The target is a PARP-type domain-containing protein from Lachnospiraceae.

Target sequence: MIELTDKKKKSLLEKYKERHGGCAICPGCKEYIRGSDELADVEYIKTKRGTEVFLHRGCFEKVWR

Starting antibody Fv, numbered sequentially along each chain: VH: QVQLVQSGAEVKKPGASVKVSCKAFGYTFTFRKMHWVRQAPGQGLEWVGWINLSNGKTNYAQKFQGRVTMTRDTSISTAYMELSRLRSDDTAVYYCARSLPGETYQTIWGQGTMVTVSS VL: DIQMTQSPSSVSASVGDRVTIACRASESVKYDLNWYQQRPGKAPQLLIYAASRLVSGVPSRFSGSGSGTDFTLTINSLQPEDFATYYCQQEDTYPLTFGGGTKLEIK

Backbone model:
């Protein structure tokens, strides 16, 4: 589990969005992740294969269980 | 089949308060917000604020801070917006809106509640 | 607060026309720009989120573009049901703010 500062999460999210048409979607609730979202409520996961996932903290149980 | 149904129109005098309800039917939420947006007659849209339906946390636009209170009752899937010390320029249709869980991103809006403030 | 300025405030057009509506933010909102359609007497409906992403079920004649401060909504081959008021809205920074609206009228 990677523990990131809010500044680092923001940077990763912005770079991800540039590569993915301006959008990052939480796989749990299917809601896009906004700049106004509280970054403490956003989780970042990078798999061993390099896949990046951003999701809301409350949605983690739906996806990873 | 998710639907937001708001309480009926209200007529109030200046200085009074109004409390608008927004009841969700069907699958109601995970960990998401209910937004409130208003529209004065013939005017554009104005964000009032949101309430997080799971934990009750709120965020209000500064112009409403001190006059608006948003609450929810999760046992009946209902959100509320109360606006106090009403004045004539609070006359507007008030909408609740939220995202829907599902396969794709979608949103729903309530039908709107007209609040008229007149002496 | 981030001001959202829409232009034009109104436009008259004919069925089949191509219409472009502009939205400018007073500071960068990155990609967090939405477009709503509101028909008279109805609640707004989301058309486009994240600047360019169509909501499921929205006709492909609608498209959005831009990032940062300058955004456009384009309607290709205007249909009778498209005569409505259109709002942009940013979701980058609180308070969330809307543009003043663009009323699209039939010529």
């Amino acid at each position: 589990m990677i523990e990131l500062t809010d500044k680092k999460k923001k940077s990763l999210l912005e770079k991800y969005k540039e590569r993915h048409g301006g959008c990052a979607i939480c796989p749990g609730c299917k809601e896009y992740i906004r700049g106004s979202d509280e970054l403490a409520d956003v989780e970042y996961i990078k798999t061993k294969r390099g896949t990046e996932v951003f999701l809301h903290r409350g949605c983690f149980e739906k996806v990873w269980r | 089949q998710v639907q937001l149904v708001q309480s009926g129109a209200e007529v109030k005098k200046p200085g009074a308060s109004v409390k608008v309800s927004c009841k969700a039917f069907g699958y109601t939420f995970t960990f998401r917000k209910m937004h409130w947006v208003r529209q004065a007659p013939g005017q554009g849209l104005e964000w009032v604020g949101w309430i997080n339906l799971s934990n009750g946390k709120t965020n209000y636009a500064q112009k409403f801070q001190g006059r608006v209170t948003m609450t929810r009752d999760t046992s009946i899937s209902t959100a509320y917006m109360e606006l106090s010390r009403l004045r004539s320029d609070d006359t507007a249709v008030y909408y609740c809106a939220r995202s829907l869980p599902g396969e794709t991103y979608q949103t729903i809006w309530g039908q709107g509640t007209m609040v008229t403030v007149s002496s | 607060d981030i001001q959202m300025t829409q232009s034009p405030s109104s436009v008259s057009a004919s069925v089949g026309d191509r219409v472009t509506i502009a939205c400018r933010a007073s500071e960068s909102v990155k990609y967090d720009l939405n477009w709503y359609q509101q028909r008279p007497g109805k609640a707004p409906q989301l058309l486009i989120y994240a600047a360019s992403r169509l909501v499921s079920g929205v006709p492909s004649r609608f498209s959005g573009s831009g990032s940062g401060t300058d955004f456009t909504l384009t309607i290709n081959s205007l249909q009778p049901e498209d005569f409505a008021t259109y709002y942009c809205q940013q979701e980058d920074t609180y308070p969330l703010t809307f543009g003043g609206g663009t009323k699209l009228e039939i010529k």

All structures and binding effects described here are computed, and none is measured.

Q: How would you characterise the impact of VL T93S on the bound state?

A: It is predicted to be essentially unaltered. Threonine and serine both only graze target Ser36 from CDR-L3, so the methyl group seems to matter little. The starting design remains the parent sequence.

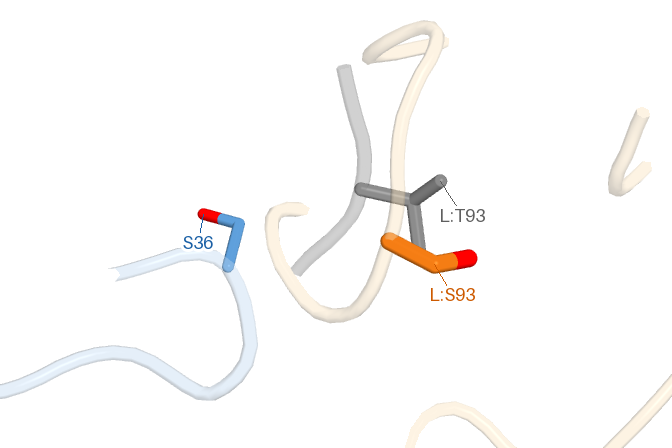
VL T93S beside target Ser36, with the old side chain gray, the new one orange and target residues blue. In every panel, a dashed line is a polar contact in that particular model; only those that persist from model to model count as bonds in the text.

Q: Does VH Y105L make a worse binder than the parent sequence?

A: Yes, it is predicted to bind worse. In CDR-H3, Tyr105 rests against target Glu31 and Tyr32 and hydrogen-bonds to target Arg34. Leucine, lacking the ring and hydroxyl, only brushes target Lys30. The mutation is dropped.

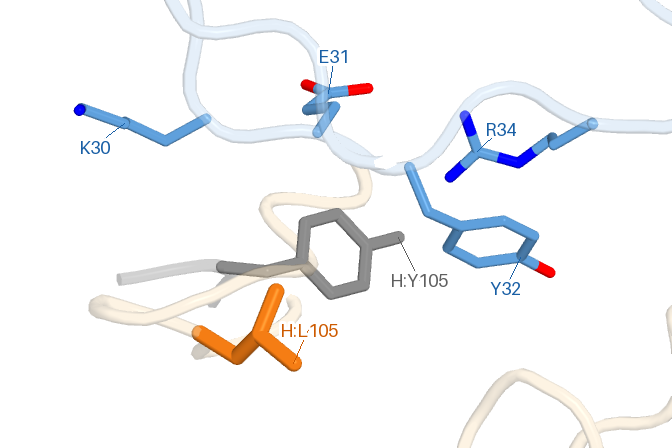
VH Y105L with target Lys30, Glu31, Tyr32 and Arg34.

Q: Does VL R53H/D92Y reduce binding to the target?

A: No, predicted binding increases. In CDR-L2, His53 gives up a hydrogen bond to the target His20 backbone but lies against target Gly21 as well as Cys23. In CDR-L3, Tyr92 keeps the backbone bond to target Ser36, meets Gly35 and hydrogen-bonds to Glu14, which loses its salt bridge to VL Lys30. Either mutation could be responsible, and both are carried forward.

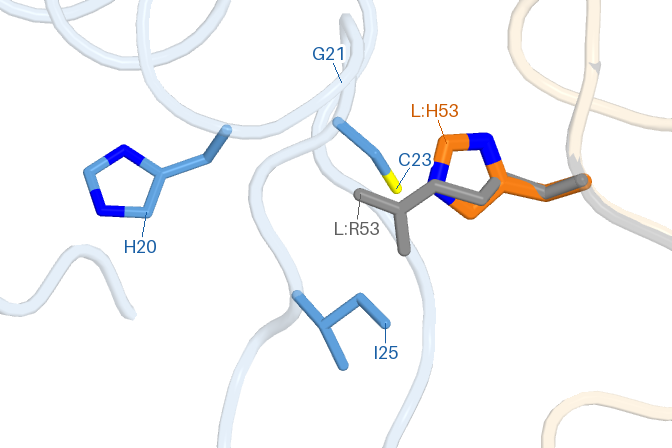
VL R53H with target His20, Gly21, Cys23 and Ile25.

Q: Is VL Y94N tolerated without loss of affinity?

A: Yes, and predicted affinity even improves. The CDR-L3 tyrosine leans on target Ser36, whereas asparagine hydrogen-bonds to its backbone. The smaller residue may let the interface settle, since VH Trp50 and Asn52 now reach target Glu38, and VL Tyr92 reaches target Lys10. The mutation joins the parent sequence.

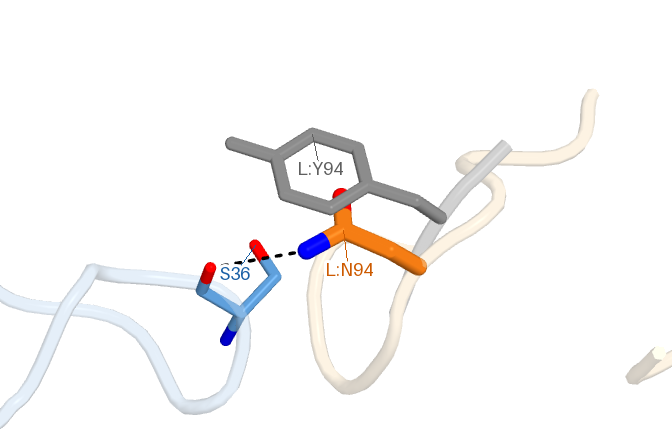
VL Y94N with target Ser36.

Q: What is the impact of VH R32P/VL E91W on the bound state?

A: The modelled bound state is greatly destabilised. Proline in CDR-H1 loses the arginine's contacts with target Glu31 and His56. Tryptophan in CDR-L3 still touches target Arg34 but forfeits the salt bridge to it and the hydrogen bond to target Tyr32. This step cannot separate the losses, and neither mutation is kept.

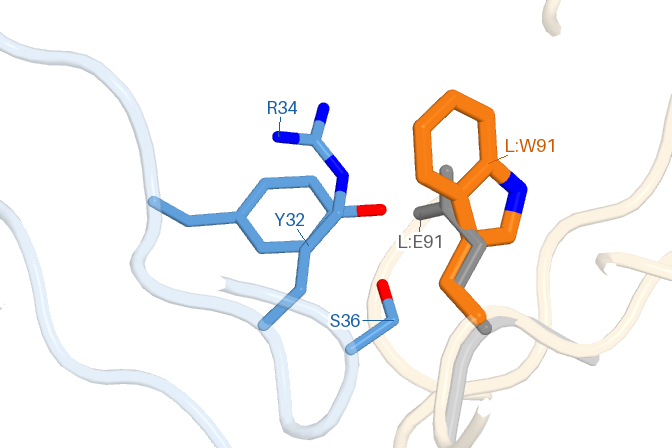
VL E91W with target Tyr32, Arg34 and Ser36.

Q: Is the antibody a worse binder than the parent sequence after VH N52I/Y105I?

A: No, it is expected to bind about the same. Ile52 in CDR-H2 loses the hydrogen bond to target Glu38. VH Ile105 loses the one to target Arg34 but stays against Glu31 and Tyr32, suggesting that these bonds are dispensable here. The parent sequence stands.

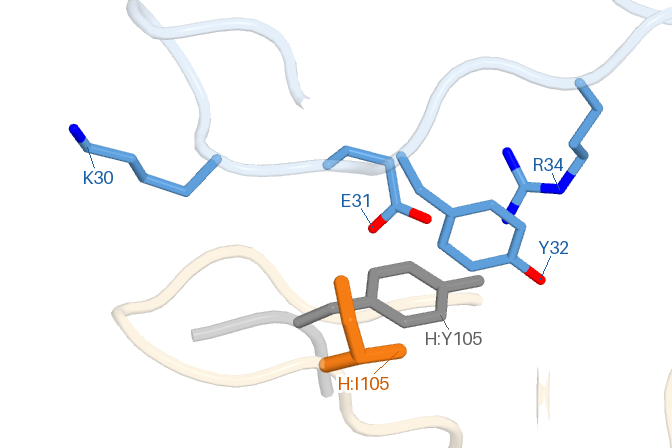
VH Y105I with target Lys30, Glu31, Tyr32 and Arg34.

Q: Does VL D32Y/Y92D reduce binding?

A: Yes, predicted binding falls sharply. In the parent sequence, Asp32 of CDR-L1 pairs with target Lys17, touches Arg34 and bonds to the Gly35 backbone, while VL Tyr92 lies along target Lys10 and Glu14. The variant cannot be placed reliably on the target, so blaming the loss of those contacts is only an inference. Both mutations are discarded.

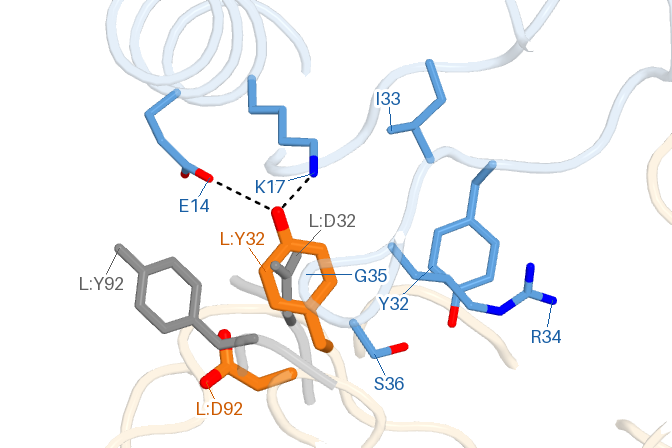
VL D32Y/Y92D with target residues including Glu14, Lys17, Arg34 and Gly35.

Q: Is VL Y31D/N34I tolerated without loss of affinity?

A: No, predicted affinity drops. In CDR-L1, Asp31 keeps contact with target Gly22 but leaves Glu18, whose charge may repel it. VL Ile34 touches target Tyr32 without the asparagine's hydrogen bond, and VL Asn94 loses its bond to target Ser36. The pair is not retained.

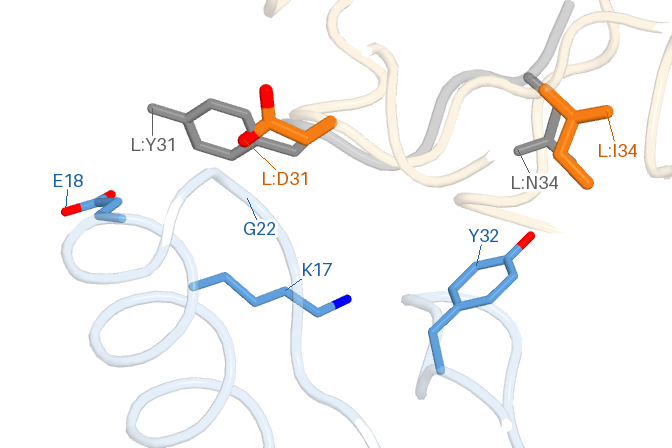
VL Y31D/N34I with target Lys17, Glu18, Gly22 and Tyr32.

Q: How does VH Y105D/VL Y92L affect the bound state?

A: It is predicted to be strongly destabilised. VH Asp105 surrenders the tyrosine's packing and hydrogen bond and puts a like charge near target Glu31. VL Leu92 keeps the backbone bond to target Ser36 but no longer reaches the helical Lys10 and Glu14. Both mutations may contribute, and both are dropped.

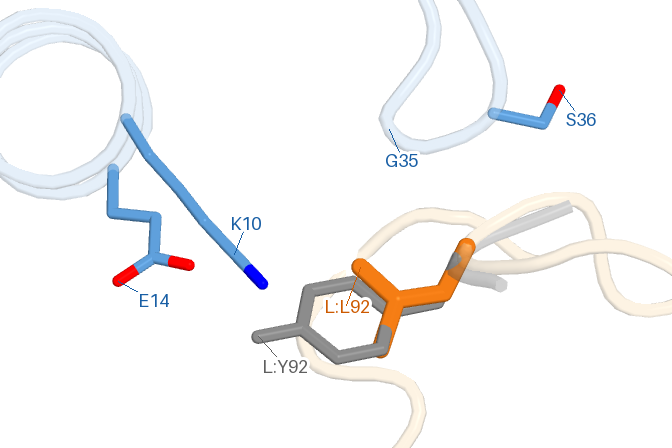
VL Y92L with target Lys10, Glu14, Gly35 and Ser36.

Q: Does VH S99Y give a worse binder than the parent sequence?

A: Yes, computed binding is worse. Ser99 in CDR-H3 hydrogen-bonds to target Glu31. Tyrosine instead presses against and bonds to target Arg34, which loses its bond to VH Tyr105 and its packing with VL Asp32. The ring probably crowds its neighbours, and serine stays.

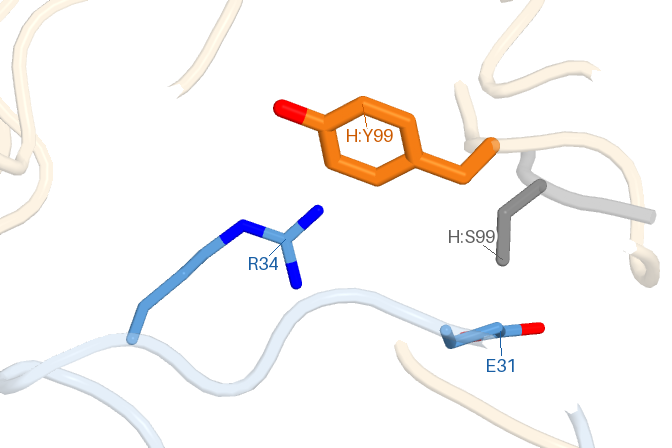
VH S99Y with target Glu31 and Arg34.

Q: Does VH G102H/VL L96I reduce binding to the target?

A: Yes, it is predicted to reduce it. His102 in CDR-H3 adds contacts with target Ile25 and Lys30 where glycine hardly reached the target. However, VH Arg32 loses its bond to target His56 and VH Tyr105 leaves target Glu31, perhaps outweighing the gain. VL position 96 only skims target Ser36 either way. Neither mutation is kept.

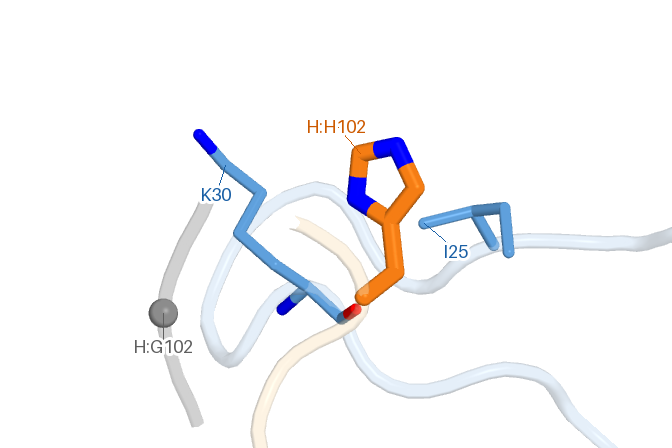
VH G102H with target Ile25 and Lys30, the old binder laid onto the new pose.

Q: Is VL Y31T/A50L tolerated without loss of affinity?

A: No, much of the predicted affinity is lost. VL Thr31 leaves target Glu18 and scarcely meets Gly22. Leu50 in CDR-L2 touches target Tyr32 as well as Cys23, and its bulk may shift the antibody, since VH contacts with target Cys29, Glu31 and Glu38 are lost. The parent sequence is unchanged.

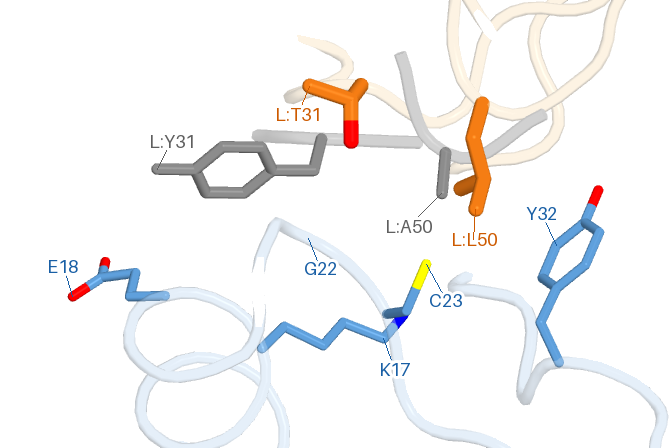
VL Y31T/A50L with target Lys17, Glu18, Gly22, Cys23 and Tyr32.

Q: How would you characterise the impact of VL E91W alone on the bound state?

A: The computed bound state is severely destabilised. No trustworthy structure emerges, but tryptophan cannot replace the glutamate's salt bridge to target Arg34 and may be too large. This mutation could by itself explain the earlier result with VH R32P, and it is rejected.

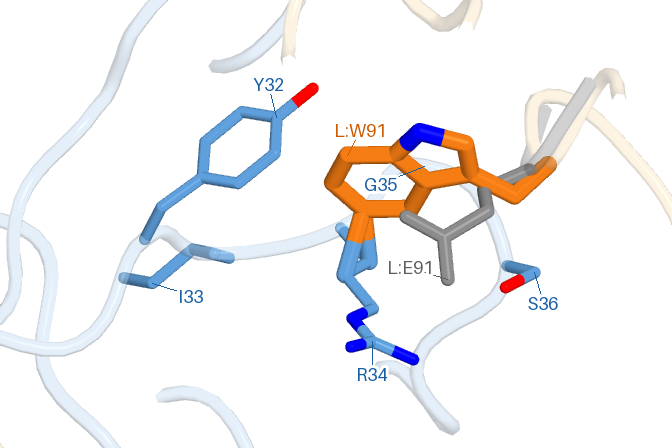
VL E91W with target Tyr32 through Ser36.

Q: Is the binder worse than the parent sequence after VH E103P/VL E91D?

A: No, predicted binding is about the same. VL Asp91 trades the hydrogen bond to target Tyr32 for packing and keeps the salt bridge to Arg34, suggesting that charge matters more than length. Position 103 in CDR-H3 only grazes target Lys30 with either residue. Neither mutation is adopted.

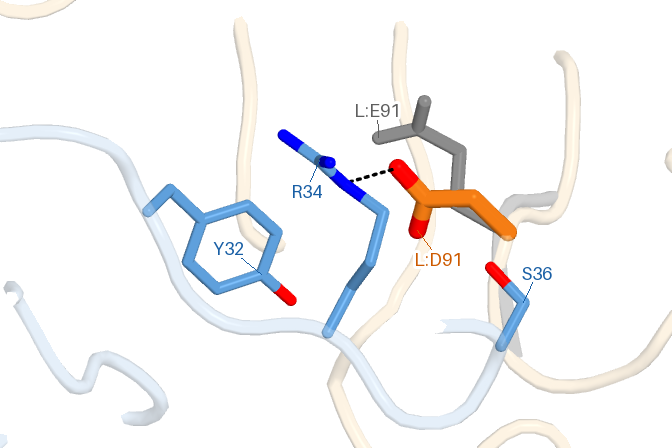
VL E91D with target Tyr32, Arg34 and Ser36.

Q: Does VH Y105L/VL S52L reduce binding?

A: No, predicted binding holds. VH Leu105 loses target Tyr32 and Arg34 but this time stays against Glu31, while VH Ser99 picks up a bond to target Arg34. Position 52 in CDR-L2 remains at the fringe of target Gly21. The contrast with Y105L alone could reflect the newer parent sequence or the second mutation. The pair is not kept.

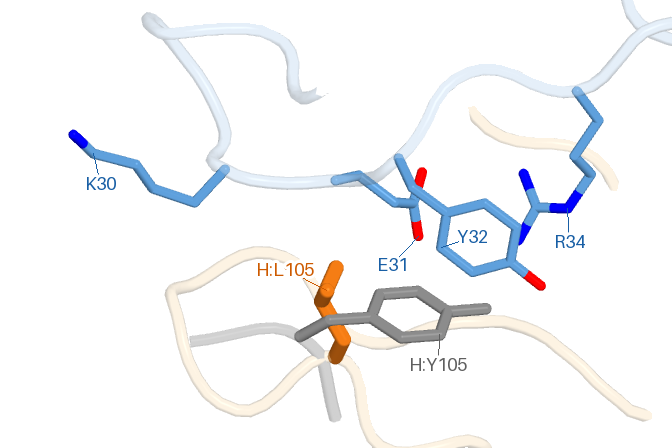
VH Y105L with target Lys30, Glu31, Tyr32 and Arg34.

Q: Is VH N52E/S99N tolerated without loss of affinity?

A: No, modelled affinity declines. VH Glu52 loses the bond to target Glu38, possibly through repulsion, and VH Asn99 touches target Glu31 without the serine's hydrogen bond. New contacts, including a salt bridge from VH Lys57 to target Glu38, apparently do not compensate. Both mutations are dropped.

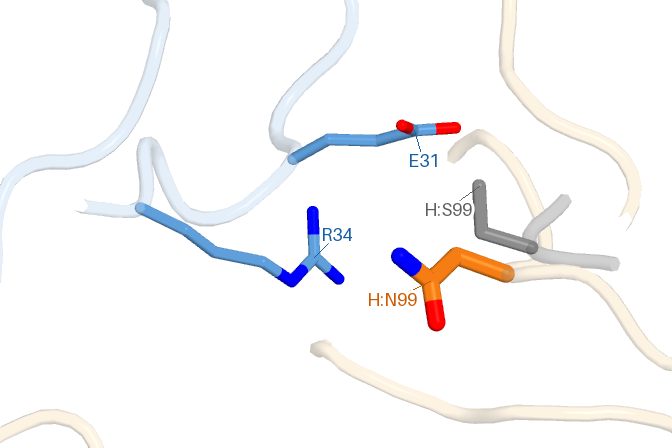
VH S99N with target Glu31 and Arg34.

Q: What does VH K33Y/Y105H do to the bound state?

A: It is predicted to stabilise it. Lys33 in CDR-H1 pairs with target Asp37 but sits near the like-charged Arg34. Tyrosine instead lies against target Glu38 and hydrogen-bonds to its side chain and backbone. VH Arg32 takes over the bridge to target Asp37, though it now nears Arg34 itself. VH His105 exchanges the tyrosine's contacts for a bond to the target Lys30 backbone. The credit cannot be divided, and both mutations are carried forward.

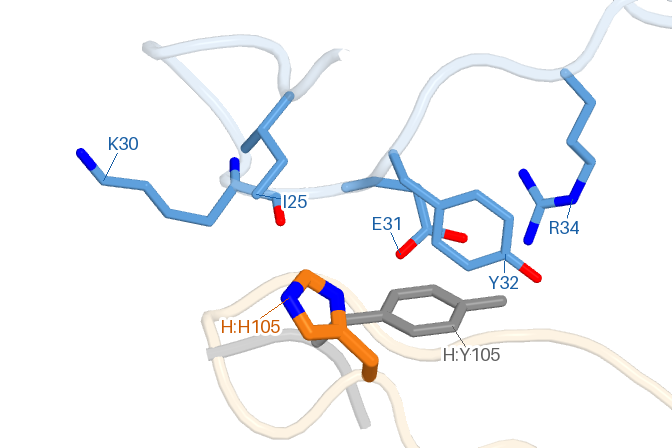
VH Y105H with target Ile25, Lys30, Glu31, Tyr32 and Arg34.

The best design combines VH K33Y/Y105H with VL R53H/D92Y/Y94N and is predicted to bind far better than the start, with a confidently modelled interface.

Final sequence: VH: QVQLVQSGAEVKKPGASVKVSCKAFGYTFTFRYMHWVRQAPGQGLEWVGWINLSNGKTNYAQKFQGRVTMTRDTSISTAYMELSRLRSDDTAVYYCARSLPGETHQTIWGQGTMVTVSS VL: DIQMTQSPSSVSASVGDRVTIACRASESVKYDLNWYQQRPGKAPQLLIYAASHLVSGVPSRFSGSGSGTDFTLTINSLQPEDFATYYCQQEYTNPLTFGGGTKLEIK

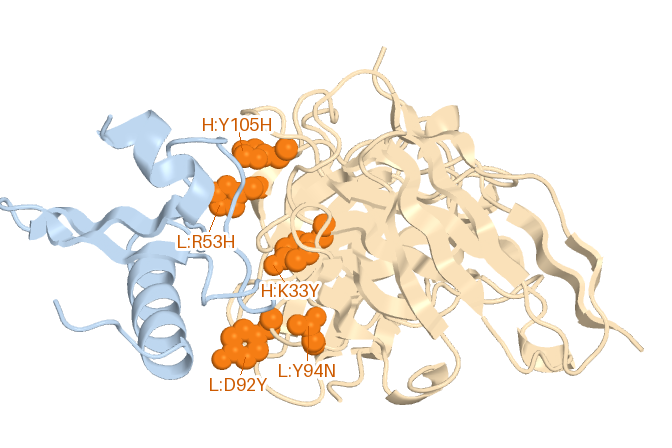
The final complex, with the target pale blue, the binder pale orange and side chains that differ from the start as orange spheres.

For this target, the predictions favour an acid at VL 91 facing target Arg34, a small hydrogen-bonding residue at VH 99 beside target Glu31, and asparagine at VL 94 for the target Ser36 backbone. Paired mutations suggest, less firmly, aspartate at VL 32 for target Lys17, tyrosines at VL 31 and 92 along the target's helical surface, and alanine at VL 50 with histidine at VL 53 near target Cys23. They likewise support tyrosine at VH 33 for target Glu38, together with histidine at VH 105, a position that accepts several uncharged side chains depending on context.

The predictions disfavour bulky rings at VL 91 and VH 99, and possibly new acids at VL 31, VH 52 or VH 105, which all face target glutamates. They also caution against a larger side chain that gains contacts while its neighbours lose theirs.